Point mutations in a nanobody designed against UPF0235 protein FRD01_16450

The starting design was a 119-residue nanobody (VHH) modelled against UPF0235 protein FRD01_16450 from Microvenator marinus. All structures and binding effects described here are computational predictions, not experimental findings.

Target sequence: MSVFEAKDGGTLIRVYAAPRASKEAVIGEFDGMLKVAVKAPPVDGAANKAFEKFLGKKLGSPVTLVSGASGRRKVFWVEMDPEDVAARLA

Starting nanobody sequence: EVQLVESGGGVVQPGGSLRLSCAASGSISSNYSMAWYRQAPGKQRELVALIGSRGRRLSADSVKGRFTISRVNAKDTVYLQMNSLRPEDTALYYCYMSQSPGGDYEDYWGQGTLVTVSS

Predicted structure:
Amino acid sequence: MSVFEAKDGGTLIRVYAAPRASKEAVIGEFDGMLKVAVKAPPVDGAANKAFEKFLGKKLGSPVTLVSGASGRRKVFWVEMDPEDVAARLA
Amino acid sequence: EVQLVESGGGVVQPGGSLRLSCAASGSISSNYSMAWYRQAPGKQRELVALIGSRGRRLSADSVKGRFTISRVNAKDTVYLQMNSLRPEDTALYYCYMSQSPGGDYEDYWGQGTLVTVSS
């Protein structure tokens, strides 16, 4: 599975979650996923919101968690073409 | 601020249909998403369907082909058409909106509308 997958006119973003980090950043690719760090603790609601906020700010468009609410392997969706998503998260 | 008001919940038999409405009011940006979530007793809240401001939409696999999210033109109202309802669709259904005016993330939840599917 690719890190970015076209879906329903937007893009699925496969994320490996790194909560409780000192900085919020896209770290790189890990196991076919984009490793993303946020400061929020690994309490599911807080961390999930932080990932949506961080990715939404980087992309300039609302990002929504679509699977993996309680795990480290998360999938988000954004109403953007995959090539635009890849460019902004590079 | 944005306020979300849901309506349309009720009791239906398996195989029946319902149409939920969510009216949004307040300071709505041109770049937003709206969604329906649901929460059954003892379960986590889960995404049902979402629609972006450009009209692209996504549905959860569990409801694909049965539920359709839509928006009427430039109105700030979204609908969830629920067909072929099953007992496992019984849940409190919440309207949700997210937007990033000026780069600041905001999200809003409605109070929920109850859908009960029972024979």

Numbering is sequential along each chain, without an antibody scheme, and residues belong to the nanobody unless marked as the target's. The backbone of CDR2 residues 53 to 56 hydrogen-bonded to target E79, while L47, L50 and L58 covered a strand surface formed by target T64, V66 and W77. In CDR1, N31 met the target loop at G60 and S61. In CDR3, Y105 lay against a target helix, where D107 formed a salt bridge with target K49. Each mutant was compared with the best design so far, termed the reference.

With the starting design as the baseline, S100M raised predicted affinity. The CDR3 serine had made no lasting contact, whereas methionine lay against target G56, K57, S61 and P62, where the helix gives way to a loop. Its long, flexible, nonpolar side chain probably buried surface that serine could not reach. This mutant became the reference.

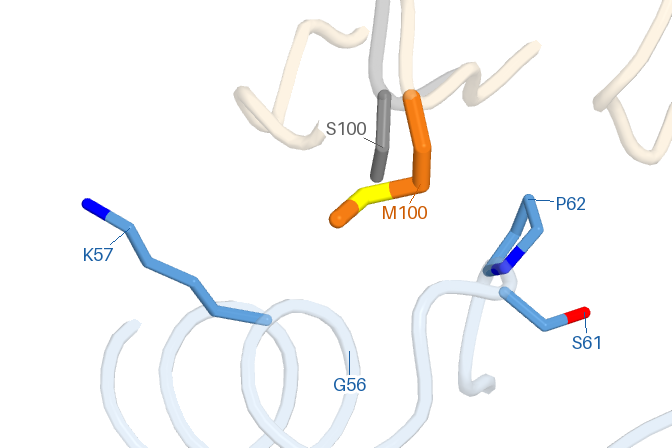
S100M near target G56, K57, S61 and P62, with the old side chain in gray, the new one in orange and target residues in blue. Each close-up shows one of several predicted models, with close polar atoms joined by dashes; only those that persist from model to model count as bonds in the text.

The effect of R56G was to boost predicted binding. Glycine gave up the CDR2 arginine's contacts with target G9 and W77 but kept the backbone hydrogen bond to target E79. R57 gained a backbone-to-backbone hydrogen bond with target D8, and N31 bonded to target S61. Removing the side chain may have let the two backbones approach more closely. The mutation was carried forward.

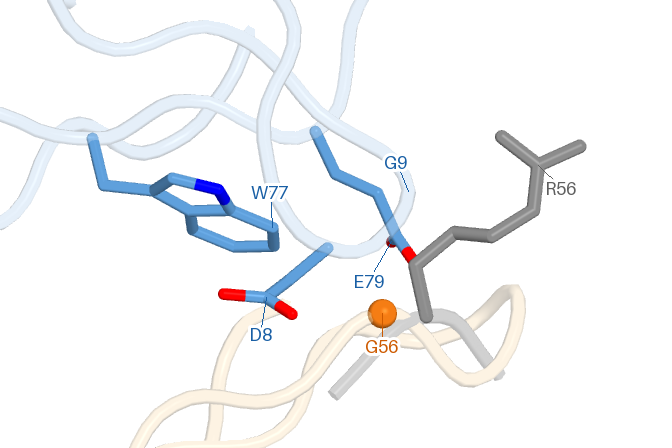
R56G with target D8, G9, W77 and E79.

The next mutant, Y105Q, did not appreciably change predicted binding. The CDR3 tyrosine had hydrogen-bonded to target K49 and rested on target K53, while glutamine only grazed that region. Packing of S33 on target P62 and of L47 on target T64 also disappeared. The contacts do not explain why these losses were tolerated. Y105 was retained.

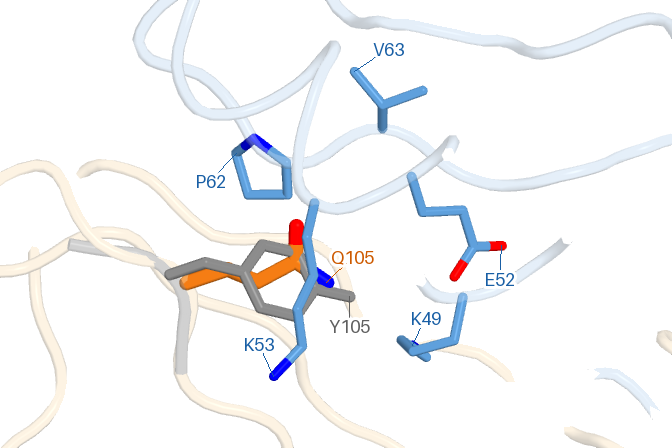
Y105Q with target K49, E52, K53, P62 and V63.

Relative to the reference, S33D kept predicted affinity at about baseline. Like serine, aspartate at this CDR1 position touched target P62, but it also brought a negative charge near target E79. Y105 gained packing on target E52, while N31 and M100 lost contact with target G60, and L47 with target T64. The mutation was not kept.

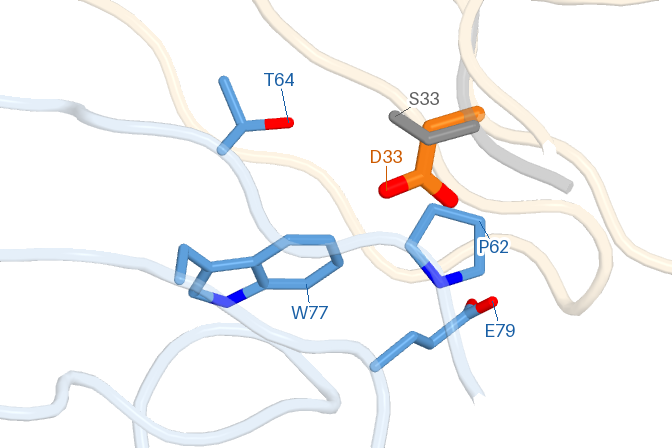
S33D with target P62, T64, W77 and E79.

The effect of S33I was to strengthen predicted binding. Isoleucine extended the contact from target P62 to target V63 and W77. R54 gained a salt bridge with target E79, and Y105 packed against target K49. The contacts lost were the same as with aspartate, suggesting that the advantage came from placing a branched, nonpolar side chain on a hydrophobic patch. This mutant became the reference.

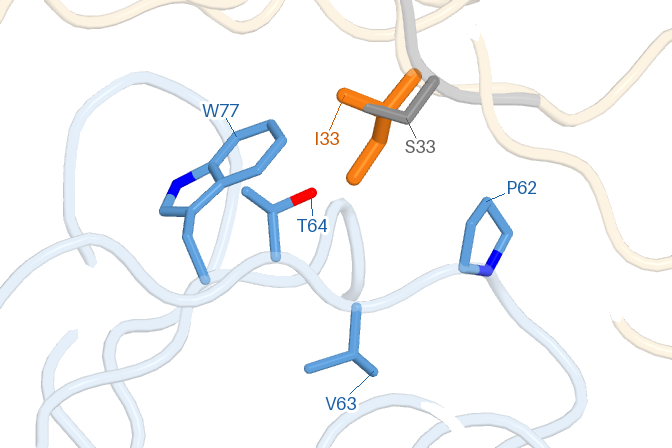
S33I with target P62, V63, T64 and W77.

The G56S mutant weakened predicted binding and was set aside. Serine touched target G9, W77 and E79 and added hydrogen bonds, much as arginine had. However, R57 lost its backbone bond to target D8 and I33 left target V63, while N31 regained its bond to target G60. Both side chains tried at position 56 thus appeared to obstruct a backbone pairing that glycine allowed.

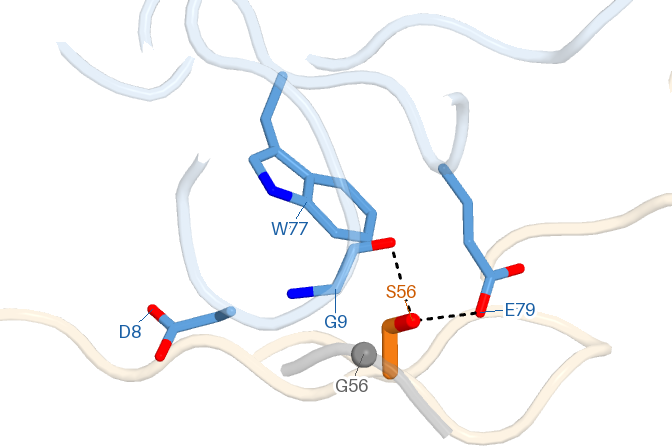
G56S with target D8, G9, W77 and E79.

Against the same reference, Y32H held predicted affinity near baseline. The CDR1 tyrosine had only brushed target P62 and E79, and histidine brushed target P62 alone, so little was probably at stake. Y32 remained.

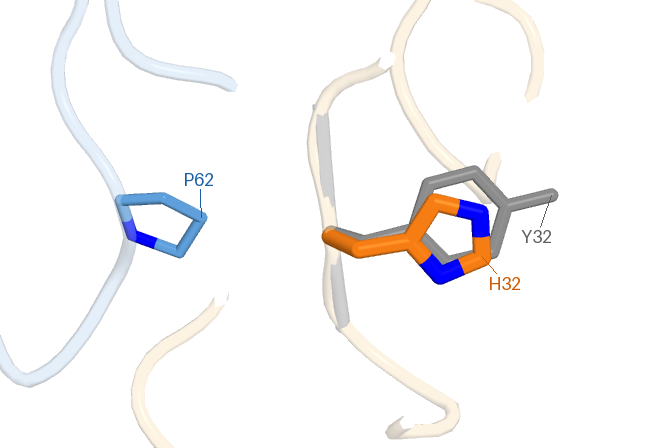
Y32H with target P62.

The effect of G55T was to leave predicted binding much as it was. Threonine preserved the hydrogen bond from the CDR2 backbone to target E79 and added no contact of its own. It was not adopted.

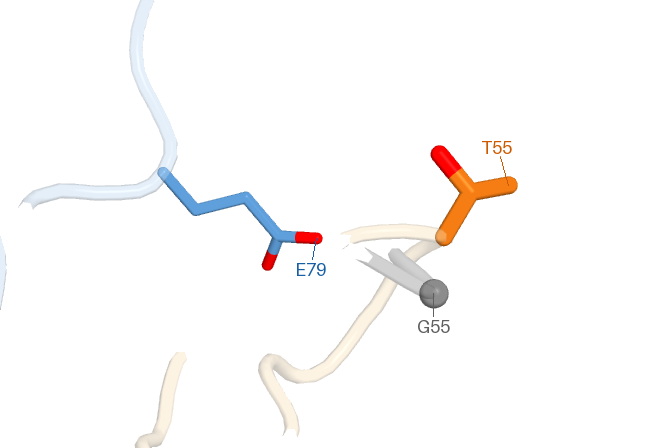
G55T with target E79.

A further mutant at this position, G55R, made little difference to predicted binding. The backbone bond again persisted, although R54 lost its salt bridge with target E79. Position 55 seemed to act through its main chain, and the salt bridge appeared dispensable in this setting. G55 was retained.

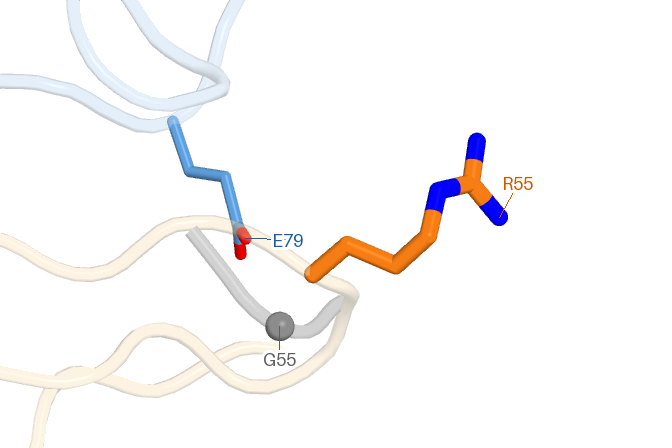
G55R with target E79.

Compared with the reference, R57F kept predicted affinity about level. Phenylalanine made the same backbone-to-backbone hydrogen bond with target D8 as arginine, so this CDR2 contact apparently did not require a positive side chain. R57 remained.

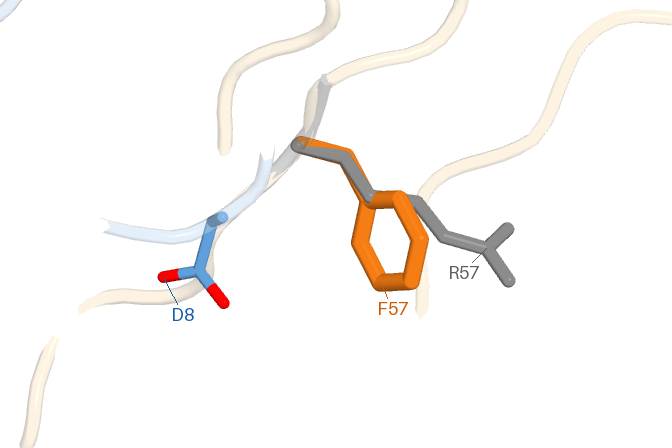
R57F with target D8.

The effect of G52V was to reduce predicted binding sharply. The CDR2 glycine had lain just within reach of target W77 and E79. The mutant could not be placed reliably on the target, so its contacts are unknown. Valine may have crowded the interface or distorted the loop, and it was not kept.

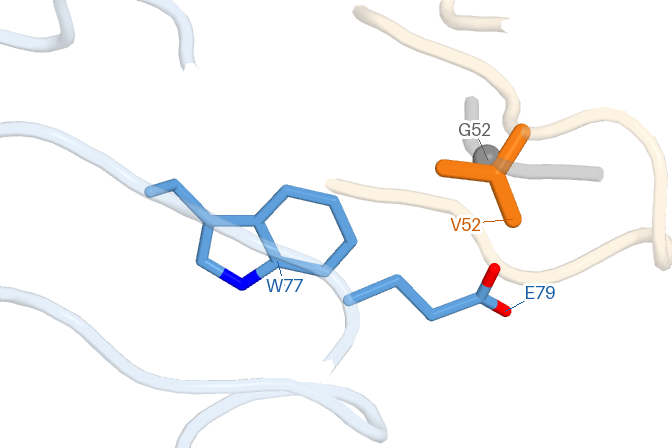
G52V with target W77 and E79.

The Y32W mutant did not noticeably alter predicted binding and was not adopted. Despite its larger ring system, tryptophan only skimmed target P62 and E79, as tyrosine had. Together with the histidine result, this suggested a peripheral position.

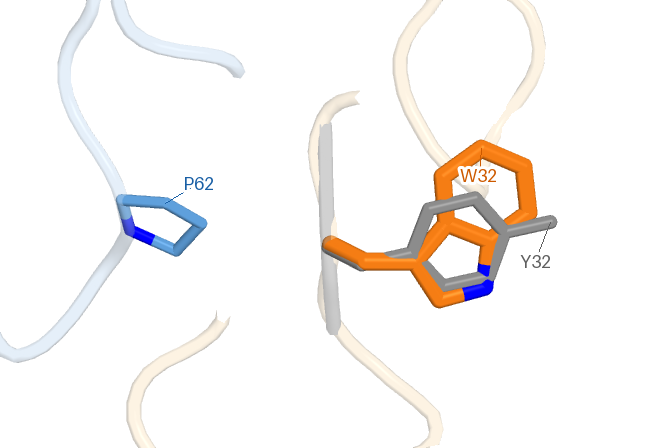
Y32W with target P62.

With the reference as the baseline, G52R lowered predicted affinity greatly. As with valine, no dependable arrangement of the complex emerged. That two such different side chains fared alike suggested a need for glycine's small size or backbone freedom beside target W77 and E79. G52 was retained.

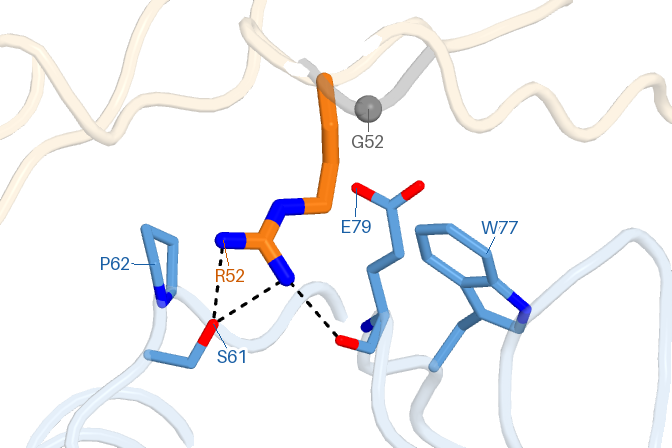
G52R with target S61, P62, W77 and E79.

The effect of Q99I on predicted binding was negligible. Glutamine and isoleucine at this CDR3 position both made only glancing contact with target P62, so the added hydrophobicity probably found little surface to bury. Q99 remained.

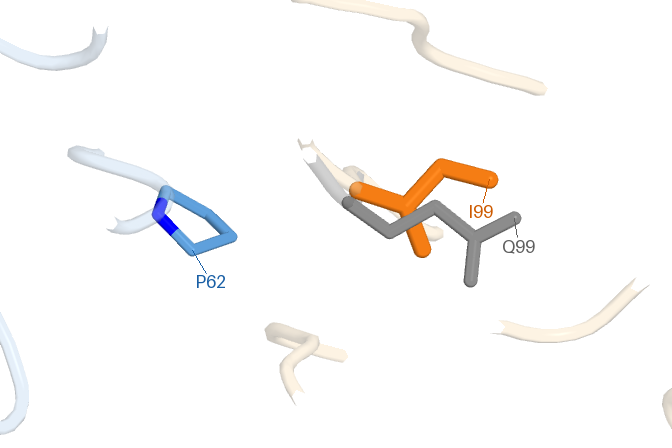
Q99I with target P62.

The S53N mutant impaired predicted binding and was set aside. Asparagine kept the CDR2 backbone bond to target E79, but I33 lost its packing on target V63 and N31 regained its bond to target G60, as in G56S. The larger side chain may have shifted the nanobody slightly on the target.

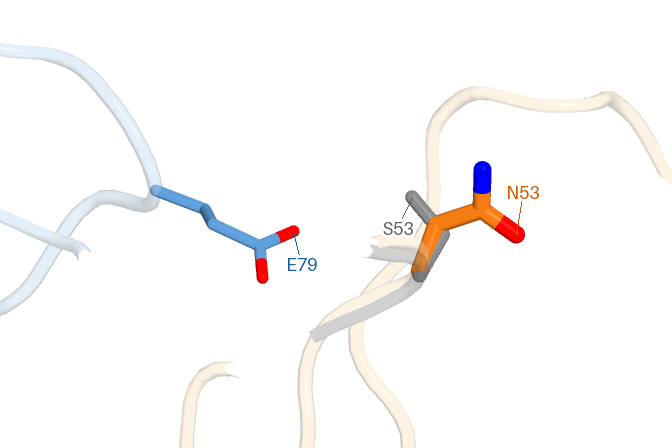
S53N with target E79.

Measured against the reference, Y96N kept predicted affinity near baseline. The CDR3 tyrosine had hydrogen-bonded to target K49, whereas asparagine made no persistent contact, and Y105 also lost its bond to that lysine. Neither bond appeared essential. The mutation was not kept.

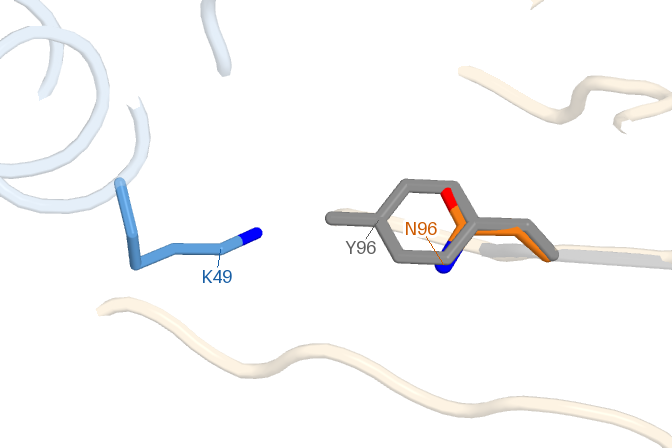
Y96N with target K49.

The effect of Y96F was to reduce predicted binding, and Y96 was retained. The same bonds to target K49 disappeared as with asparagine, so their loss alone could not account for the result. Here Y105 also shifted toward target E52 and G56, N31 regained its bond to target G60, and I33 lost target V63 and W77. The loss of hydrophobic packing was the likelier cause, although how phenylalanine brought it about was unclear.

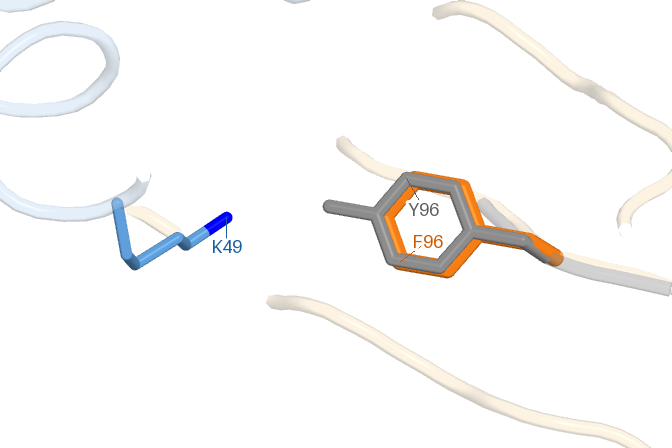
Y96F with target K49.

The best design overall was S33I+R56G+S100M. Its predicted binding was far stronger than that of the starting design, and its interface was modelled with confidence.

Final nanobody sequence: EVQLVESGGGVVQPGGSLRLSCAASGSISSNYIMAWYRQAPGKQRELVALIGSRGGRLSADSVKGRFTISRVNAKDTVYLQMNSLRPEDTALYYCYMSQMPGGDYEDYWGQGTLVTVSS

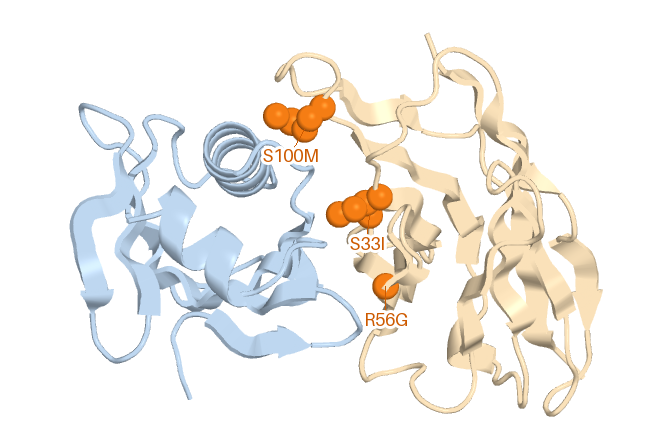
The whole final complex, with the target in pale blue, the nanobody in pale orange and side chains that differ from the start as orange spheres.

Taken together, the predictions favored nonpolar side chains at two positions: isoleucine at 33, against target P62, V63 and W77, and methionine at 100, against target G56, S61 and P62. L47, L50 and L58 covered the neighboring target strands but were never varied. The predictions also favored a compact CDR2 whose backbone could reach target E79 and D8, with glycine at 52 and 56 and serine rather than asparagine at 53.

Positions 32, 55, 57 and 99 tolerated the replacements tried. Hydrogen bonds to target K49 seemed less important than the hydrophobic packing, although the D107 salt bridge was not tested. The changes to avoid, according to the predictions, were added bulk at 52 above all, added bulk at 53 or 56, phenylalanine at 96, and more generally those that drew I33 away from target V63.